The target was a YbjN domain-containing protein from Actinomycetes, possibly a single domain of it: MTEPLCATLIERYLCTRGRRYFRGQHDGEFFFVTDAHPQRLHVHLEISPAHPEVFAIRVAPACFFPAGDRALLARFADRWNTQRRGVTAIVHNSSDPQRIGVTAYKSQWIAGPVDFSEFAVFVDRAIGASIELFGELNRVAELPQTPPLMRDAG

The starting binder was an antibody Fv: VH: QVQLVQSGAEVKKPGSSVKVSCKASGGTLSNSVVSWVRQAPGQGLEWMGRIIFISGTTNYAQKFQGRVTITADKSTSTAYMELSSLRSEDTAVYYCARLPPPEDFFFPGNGFDVWGQGTAVTVSS VL: DIQMTQSPSSLSASVGDRVTITCRASQSININLSWYQQKPGKAPKLLIYAAEYLESGVPSRFSGSGSGTDFTLTITSLQPEDFATYYCQQDYYYPLTFGQGTKVEIK

Co-folded model of the target and the binder:
């Protein structure tokens, strides 16, 4: 059984997983936090308003890294990405020039109806791979120590 | 390497219509989104609308809603833009541009990586 | 509609100068921001996509930064071939919108 890629599909996934989540600035945007060790990770699920055919998953720790870590993080991301382990490690700027971020990213082009079970497996796999990514990153870099502020779903 | 080749310049009278073609060569548009962007003389760029090539699904800027029609012909890898009820203010160069599908390593929201050469449309009484 | 405001509208600079162009969105567009270069009589050319990623074949003197509402294009060592008009463009919300352009003139 198939159904269109839409905000309702994402929300159904979140509800079936018992996730406490909150909505973003548009209908296709959802956030939640995982209990991944050693630190919690923020998960962003999105169908962008101007890209209704693309479903995107972004996973990151709440805190940023010092800019002095850029070379270390870039080498880690390069090694991770060459292993093709289901998500892409992206080292990126922040609004603070002394801080940089790392995001695990996965997207899917979806031009037609999807099976909910396959969609749910796709999301679960991306989150699982992201947890592996940040677990491995923790072994080679000092992870941010400040816990994130979490907004209530609502 | 994909290239977009547009139809030639046109001179039109007010109240008439123009249809501009945009043909892919050296590749296909089947996994692309095609937009139409215009530029009046001495002015900036203005997005008119887009078509998701494989599904034919369109979205038009409100300013052009009711006057613009964007279509796609998969068999020839060609997109078309038709603008009706032409006015002198529609004098511009009309570009087609493609947005490729995202890759595993990139965020959604790629830019227009391939542009047609532009089609000058002059509307004069 | 998302308004994209570029600053400055024009500038003059010497070869070798560092040039900075800013682009402000009227509301958050995440990182969905591209930069284009356009020379007279030519189609726009993509320089930067997703705020900070350099398109293939674009010289490394070009760089982009920003997220949310405030974005910057930087040219670290201006060359004679960089005389052009530069546009930012958001692709987060329909309609897709461009900044008004920044004309860079070489002294």
């Amino acid at each position: 059984m198939t159904e269109p890629l839409c905000a309702t599909l994402i929300e159904r996934y979140l509800c079936t997983r018992g996730r406490r989540y909150f909505r973003g600035q548009h209908d296709g945007e959802f956030f939640f936090v995982t209990d991944a060790h050693p630190q919690r990770l923020h998960v962003h699920l999105e169908i962008s308003p101007a890209h209704p055919e693309v479903f995107a998953i972004r996973v990151a720790p709440a805190c940023f890294f010092p800019a002095g870590d850029r070379a270390l993080l870039a080498r880690f991301a390069d090694r991770w990405n060459t292993q093709r382990r289901g998500v892409t490690a992206i080292v990126h700027n922040s609004s603070d020039p002394q801080r940089i971020g790392v995001t695990a990213y996965k997207s899917q082009w979806i031009a037609g109806p999807v099976d909910f079970s396959e969609f749910a497996v796709f999301v679960d796999r991306a989150i699982g791979a992201s947890i592996e990514l940040f677990g491995e990153l923790n072994r080679v870099a000092e992870l941010p120590q400040t816990p994130p502020l979490m907004r209530d779903a609502g | 390497q994909v290239q977009l080749v547009q139809s030639g310049a046109e001179v039109k009278k007010p109240g008439s219509s123009v249809k501009v073609s945009c043909k892919a060569s050296g590749g296909t548009l089947s996994n692309s989104v095609v937009s139409w962007v215009r530029q009046a003389p001495g002015q900036g760029l203005e997005w008119m609308g887009r078509i998701i090539f494989i599904s034919g699904t369109t979205n038009y800027a409100q300013k052009f809603q009711g006057r613009v029609t964007i279509t796609a012909d998969k068999s020839t890898s060609t997109a078309y833009m038709e603008l009706s009820s032409l006015r002198s203010e529609d004098t511009a160069v009309y570009y087609c541009a493609r947005l490729p599908p995202p890759e595993d390593f990139f965020f959604p929201g790629n830019g227009f990586d391939v542009w047609g050469q532009g089609t000058a449309v002059t509307v004069s009484s | 509609d998302i308004q994209m405001t570029q600053s400055p509208s024009s500038l003059s600079a010497s070869v070798g100068d560092r040039v900075t162009i800013t682009c402000r969105a009227s509301q958050s567009i995440n990182i969905n921001l591209s930069w284009y270069q356009q020379k007279p009589g030519k189609a726009p050319k993509l320089l930067i996509y997703a705020a900070e990623y350099l398109e293939s074949g674009v010289p490394s003197r070009f760089s982009g930064s920003g997220s949310g509402t405030d974005f910057t294009l930087t040219i670290t060592s201006l060359q004679p071939e960089d005389f052009a008009t530069y546009y930012c463009q958001q692709d987060y919300y329909y309609p897709l919108t461009f900044g008004q352009g920044t004309k860079v003139e070489i002294k």

HC and LC mark the antibody's heavy and light chains, each numbered sequentially, and residues without either label belong to the target. All structures and outcomes here were computed, and none was measured.

The site combined a stretch of strands with neighbouring loops. LC CDR3 lay along the Pro49–His51 loop, where LC Asp91 hydrogen-bonded to His51, LC Tyr92 to His26, Glu46 and the Ala50 backbone, and LC Tyr94 to that backbone too. HC CDR3 covered Val54, Ile90, Tyr105 and Trp109, a largely hydrophobic surface.

## Round 1

LC Y94F had a positive predicted effect and became the parent. The tyrosine had rested on Ala50 and hydrogen-bonded to its backbone. Phenylalanine gave up the bond but lay against both Ala50 and Pro52, a nonpolar patch that probably suited a plain ring. Elsewhere, HC Arg50 gained a salt bridge to Glu53, and LC Tyr53 met Ile90.

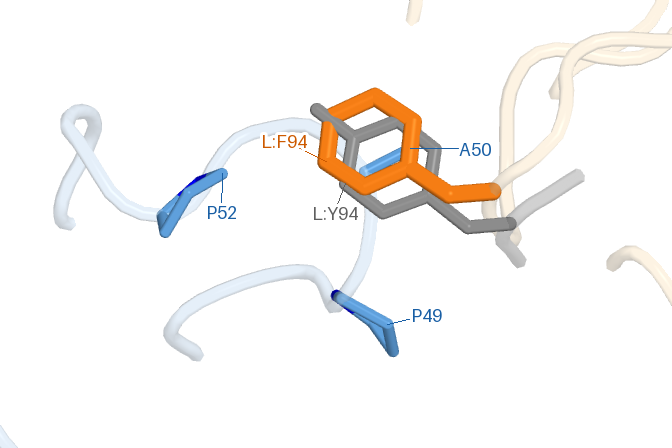
LC Y94F beside Pro49, Ala50 and Pro52, with the old side chain gray, the new one orange and target residues blue. Only one of the repeated predictions is pictured each time, with dashes for its possible hydrogen bonds; the text follows the consensus of the predictions, so the two can differ.

## Round 2

For HC R50M + LC S28L + LC F94W, the predicted effect was strongly negative, and the parent was kept. The variant could not be placed reliably, so only the old contacts offer clues. Methionine could not reproduce the salt bridge to Glu53, and tryptophan may have been too bulky for Ala50 and Pro52. LC Ser28 had only grazed Gln25.

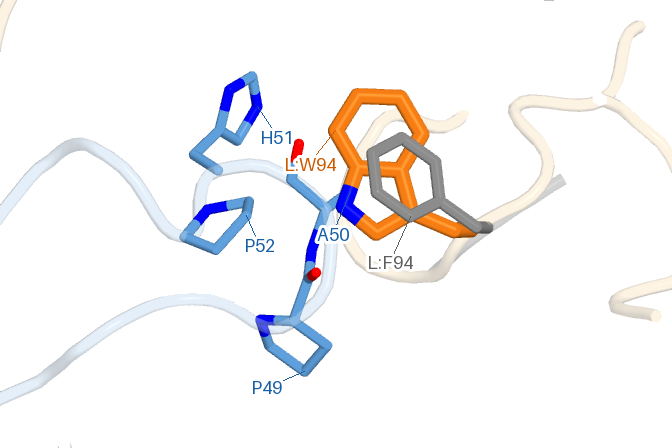
LC F94W, laid onto the parent's pose, with target residues Pro49 to Pro52.

## Round 3

HC F106S + LC E52N was dropped after a strongly negative predicted effect. No dependable binding mode emerged. HC Phe106 had merely brushed Thr88, Tyr105 and Ser107, whereas LC Glu52 had lain against His92 and Asn93 and hydrogen-bonded to Asn93, including its backbone. A shorter, uncharged asparagine may have failed to keep those bonds, although the pair was never separated.

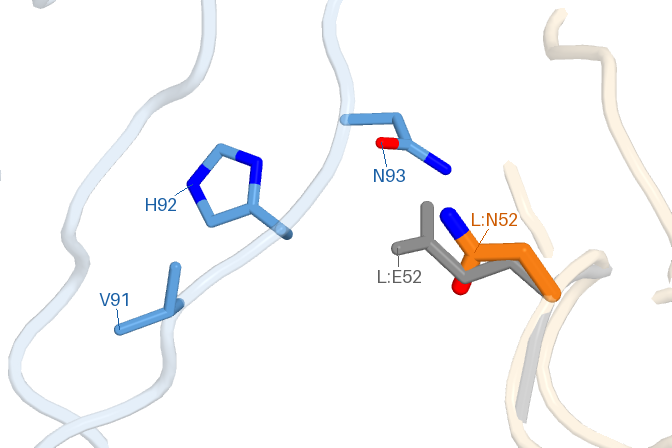
LC E52N, superposed on the parent's pose, near Val91, His92 and Asn93.

## Round 4

The predicted effect of LC N32P + LC Y53N + LC Y92G was also strongly negative, leaving the parent in place. The docking was again uncertain. Glycine removed the LC Tyr92 side chain, which had hydrogen-bonded to His26 and Glu46 and fitted against Pro49, while asparagine removed the ring on Ile90. LC Asn32 had been marginal to Ser48 and His51, but proline could have distorted its loop.

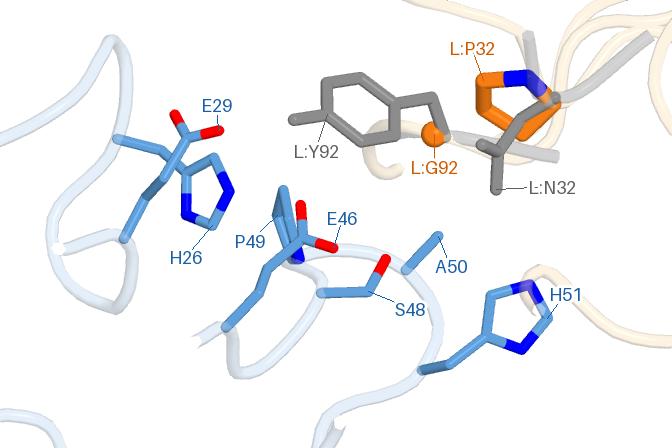
LC Y92G and LC N32P near His26, Glu46 and the Ser48–His51 stretch.

## Round 5

With HC L99I + HC N110Y the predicted effect was positive, and both replacements were carried forward. HC Leu99 had skimmed His51, and isoleucine made no lasting contact. HC Asn110 had been idle, but tyrosine reached His51, plausibly because a broad aromatic ring packs well against imidazole. HC Val33 also settled on Trp109, while HC Phe105 left Thr88. The new ring is an appealing explanation, but it was not tested alone.

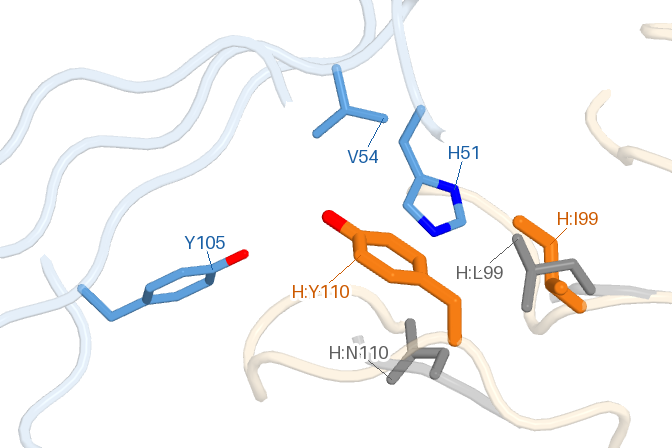
HC N110Y and HC L99I with His51, Val54 and Tyr105.

## Round 6

HC F53P was neutral in predicted effect and was not adopted. Neither side chain at this CDR2 position engaged the target consistently. LC Glu52 lost its packing against His92, at no evident cost.

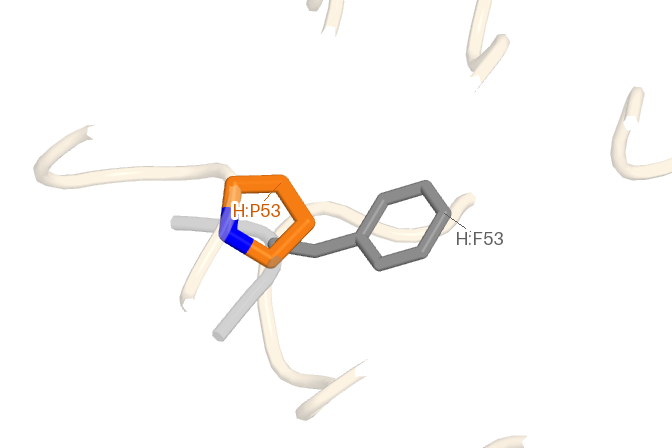
HC F53P, with no target residue close enough to draw.

## Round 7

A strongly negative predicted effect ruled out HC S30R + HC P101M + HC E103H. None of the original residues held a stable contact in the parent, and the variant's placement was unreliable, so contacts do not explain the result. Proline restricts the backbone, however, and losing HC Pro101 may have loosened CDR3.

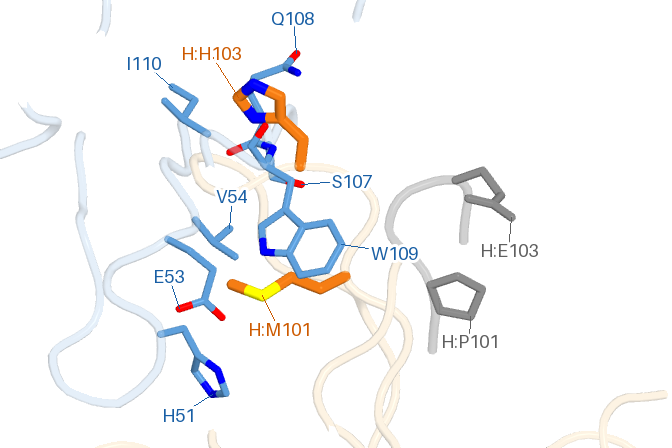
HC E103H and HC P101M, laid onto the parent's pose, near Val54, Gln108 and Trp109.

## Round 8

HC S55M + HC F106L + LC F94Y gave a strongly negative predicted effect and was discarded. Methionine packed against Ala111, which serine had hardly reached, and leucine kept only the faint Thr88 contact of HC Phe106. The restored LC Tyr94 regained its bond to the Ala50 backbone but left Pro52, and the salt bridge from HC Arg50 to Glu53 disappeared. This mirrored round 1, suggesting that the hydroxyl was unhelpful, though the other replacements may have contributed.

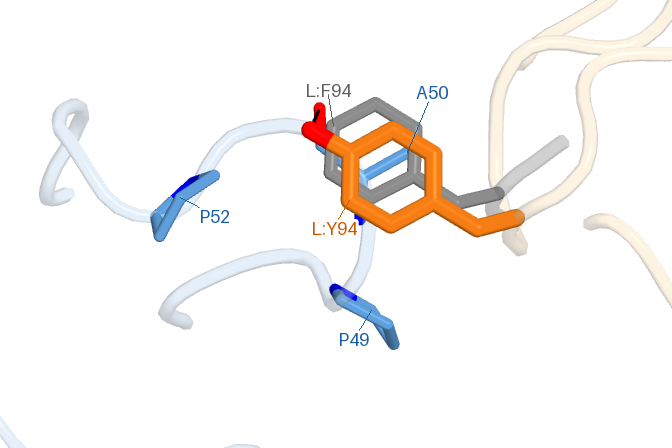
LC F94Y next to Pro49, Ala50 and Pro52.

## Round 9

The parent also survived HC P101M + HC F106P, whose predicted effect was strongly negative. Both positions gained contacts: methionine lay on Val54 and Trp109, and the backbone of HC Pro106 hydrogen-bonded to Thr88. But HC Pro102 came away from Trp109. As in round 7, replacing HC Pro101 may have cost loop shape that extra hydrophobic contact could not repay.

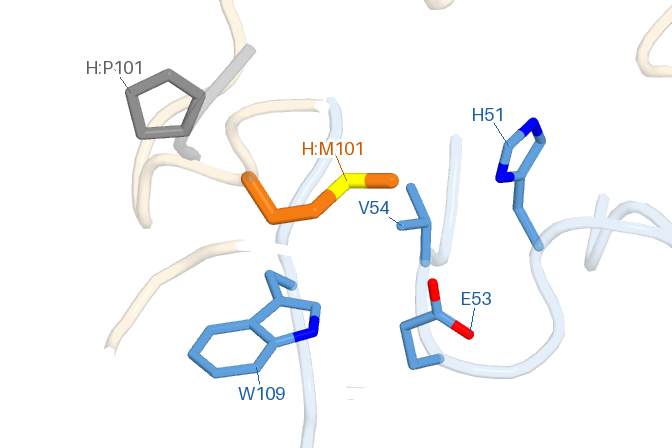
HC P101M among His51, Glu53, Val54 and Trp109.

## Round 10

HC S30R + HC F106P + LC Y53F became the parent, with a positive predicted effect. HC position 30 made no persistent contact as serine or arginine. Proline again replaced the glancing contacts of HC Phe106 with a backbone bond to Thr88, and HC Phe107 now packed there too. LC Phe53 stayed on Ile90, whose aliphatic side chain has no use for a hydroxyl.

The gain cannot be assigned to one replacement. Still, HC S30R and HC F106P were tolerable here, which pointed further toward HC P101M as the liability in rounds 7 and 9.

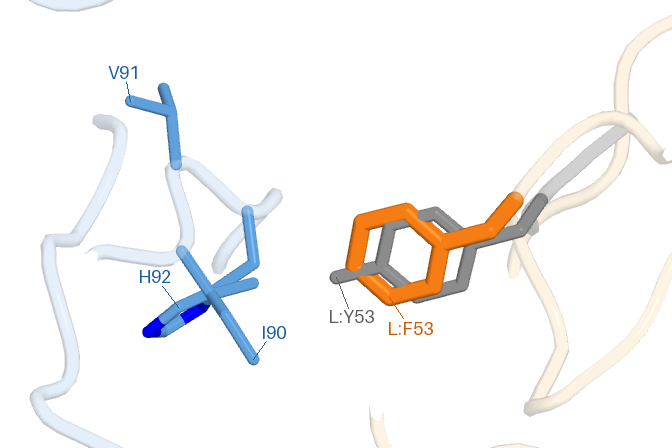
LC Y53F beside Ile90, Val91 and His92.

## Round 11

The predicted effect of HC I54L was negligible, so isoleucine stayed. It had just brushed Ala111, and leucine lost even that, suggesting that this edge contact mattered little.

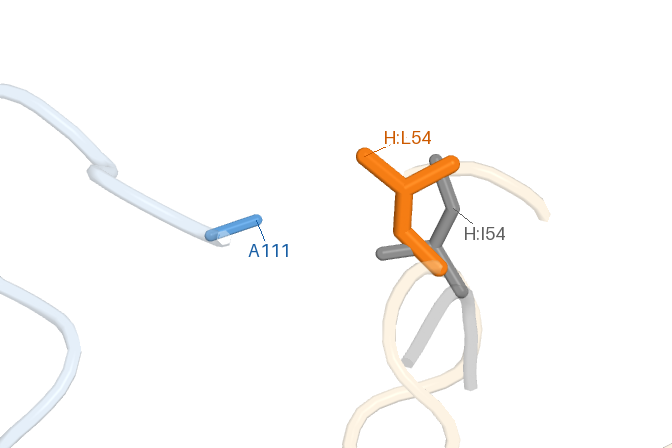
HC I54L near Ala111.

## Round 12

HC T57K + HC E103H + HC F105R came out neutral in predicted effect and was left behind. HC Glu103 had grazed Gln108 and Trp109, the other positions had no regular partner, and none of the new side chains found one. HC Pro106 and HC Phe107 both lost their hold on Thr88, so those contacts appeared dispensable, at least in this variant.

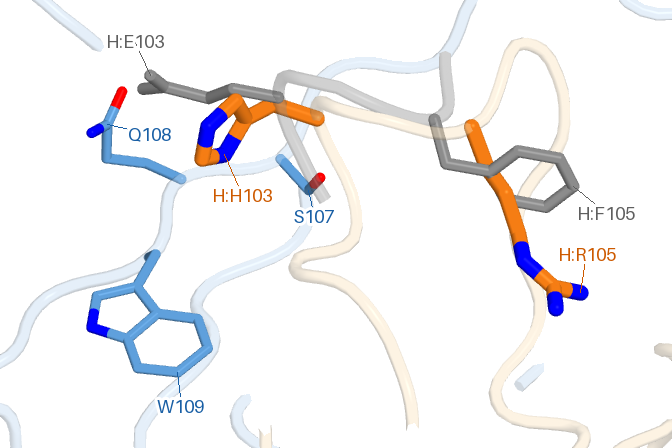
HC E103H and HC F105R with Ser107, Gln108 and Trp109.

## Round 13

For HC R50Y + HC I52N the predicted effect was strongly negative, and the parent stood. Tyrosine exchanged the Glu53 salt bridge for packing on His51 and a bond to the Ala50 backbone. Asparagine scarcely reached Glu53 and Trp109, against which HC Ile52 had fitted. The antibody shifted, losing the backbone bonds from HC Pro106 to Thr88 and from LC Asp91 to His51, as well as the bond from LC Tyr92 to His26. The original CDR2 pair probably helped hold the whole Fv in register.

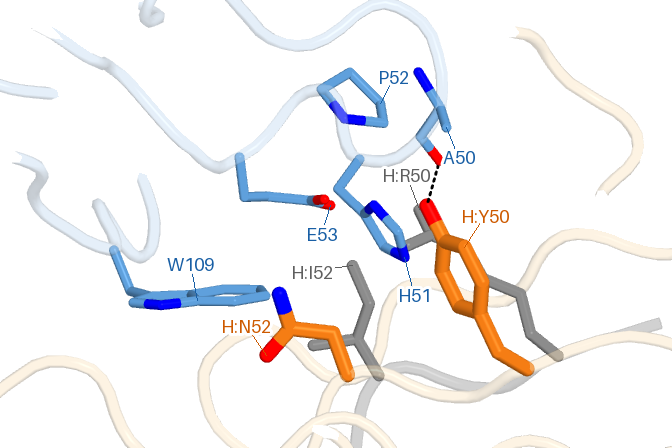
HC R50Y and HC I52N facing Ala50, His51, Glu53 and Trp109.

## Round 14

HC S32V + HC I52Y was set aside, its predicted effect strongly negative. Valine lost the light touch of HC Ser32 on Trp109, and tyrosine kept the packing of HC Ile52 on Trp109 but not on Glu53. HC Arg50 turned from Glu53 to hydrogen-bond with His51 and the Ala50 backbone, while HC Thr57 bonded to Glu53. The Thr88 contacts went too. The larger ring may have disrupted the salt bridge, for which the new hydrogen bonds seemed a poor substitute.

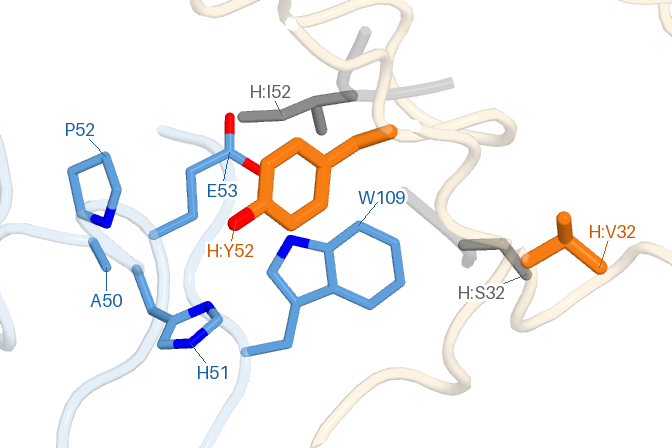
HC I52Y and HC S32V near Ala50, His51, Glu53 and Trp109.

## Round 15

On its own, HC F105R had a neutral predicted effect and was not retained. Neither side chain held on to the target, consistent with this position's tolerance in round 12.

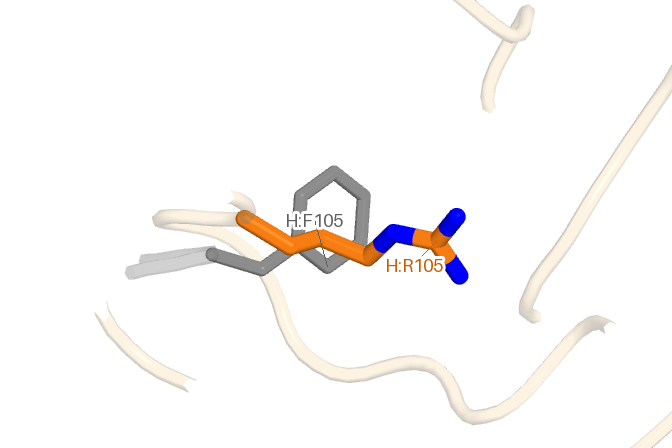
HC F105R, with no target residue within drawing range.

## The final design

The best design was the parent from round 10: VH: QVQLVQSGAEVKKPGSSVKVSCKASGGTLRNSVVSWVRQAPGQGLEWMGRIIFISGTTNYAQKFQGRVTITADKSTSTAYMELSSLRSEDTAVYYCARIPPPEDFPFPGYGFDVWGQGTAVTVSS VL: DIQMTQSPSSLSASVGDRVTITCRASQSININLSWYQQKPGKAPKLLIYAAEFLESGVPSRFSGSGSGTDFTLTITSLQPEDFATYYCQQDYYFPLTFGQGTKVEIK

It carried HC S30R + HC L99I + HC F106P + HC N110Y + LC Y53F + LC Y94F. Their combined predicted effect was strongly positive relative to the start, and the interface was modelled with confidence.

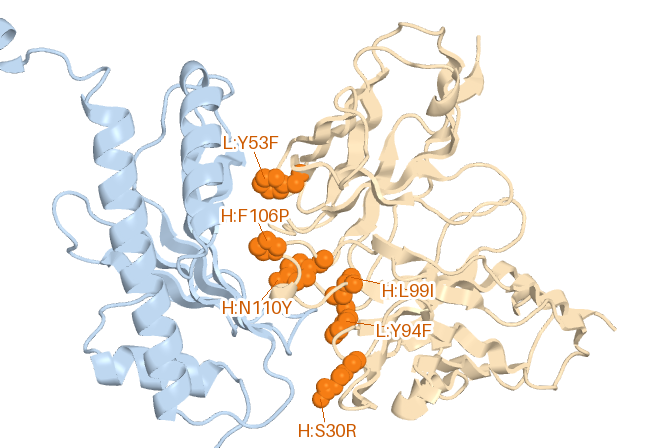
The final complex, with the target pale blue, the antibody pale orange and side chains that differ from the start as orange spheres.

The predictions favored a close fit around the Pro49–Glu53 loop. That meant phenylalanine at LC 94 on Ala50 and Pro52, LC Asp91 hydrogen-bonding to His51 with HC Tyr110 alongside, and LC Tyr92 reaching His26 and Glu46. They also favored a positive charge at HC 50 opposite Glu53, with a compact aliphatic residue at HC 52.

On the strands, the favored design met Trp109 with HC Val33, Ile52, Pro101 and Pro102. It covered Ile90 with LC Phe53, HC Phe107 and HC Pro108, and offered Asn93 the carboxylate of LC Glu52. HC positions 53, 54 and 105 tolerated the replacements tried.

The predictions argued against a hydroxyl at LC 94 and, less firmly because the replacements came in groups, against losing HC Pro101, shortening LC Glu52, stripping LC Tyr92 or disturbing HC Arg50 and Ile52. New contacts did not make up for the predicted losses when the Glu53 salt bridge was broken or HC Pro101 was replaced.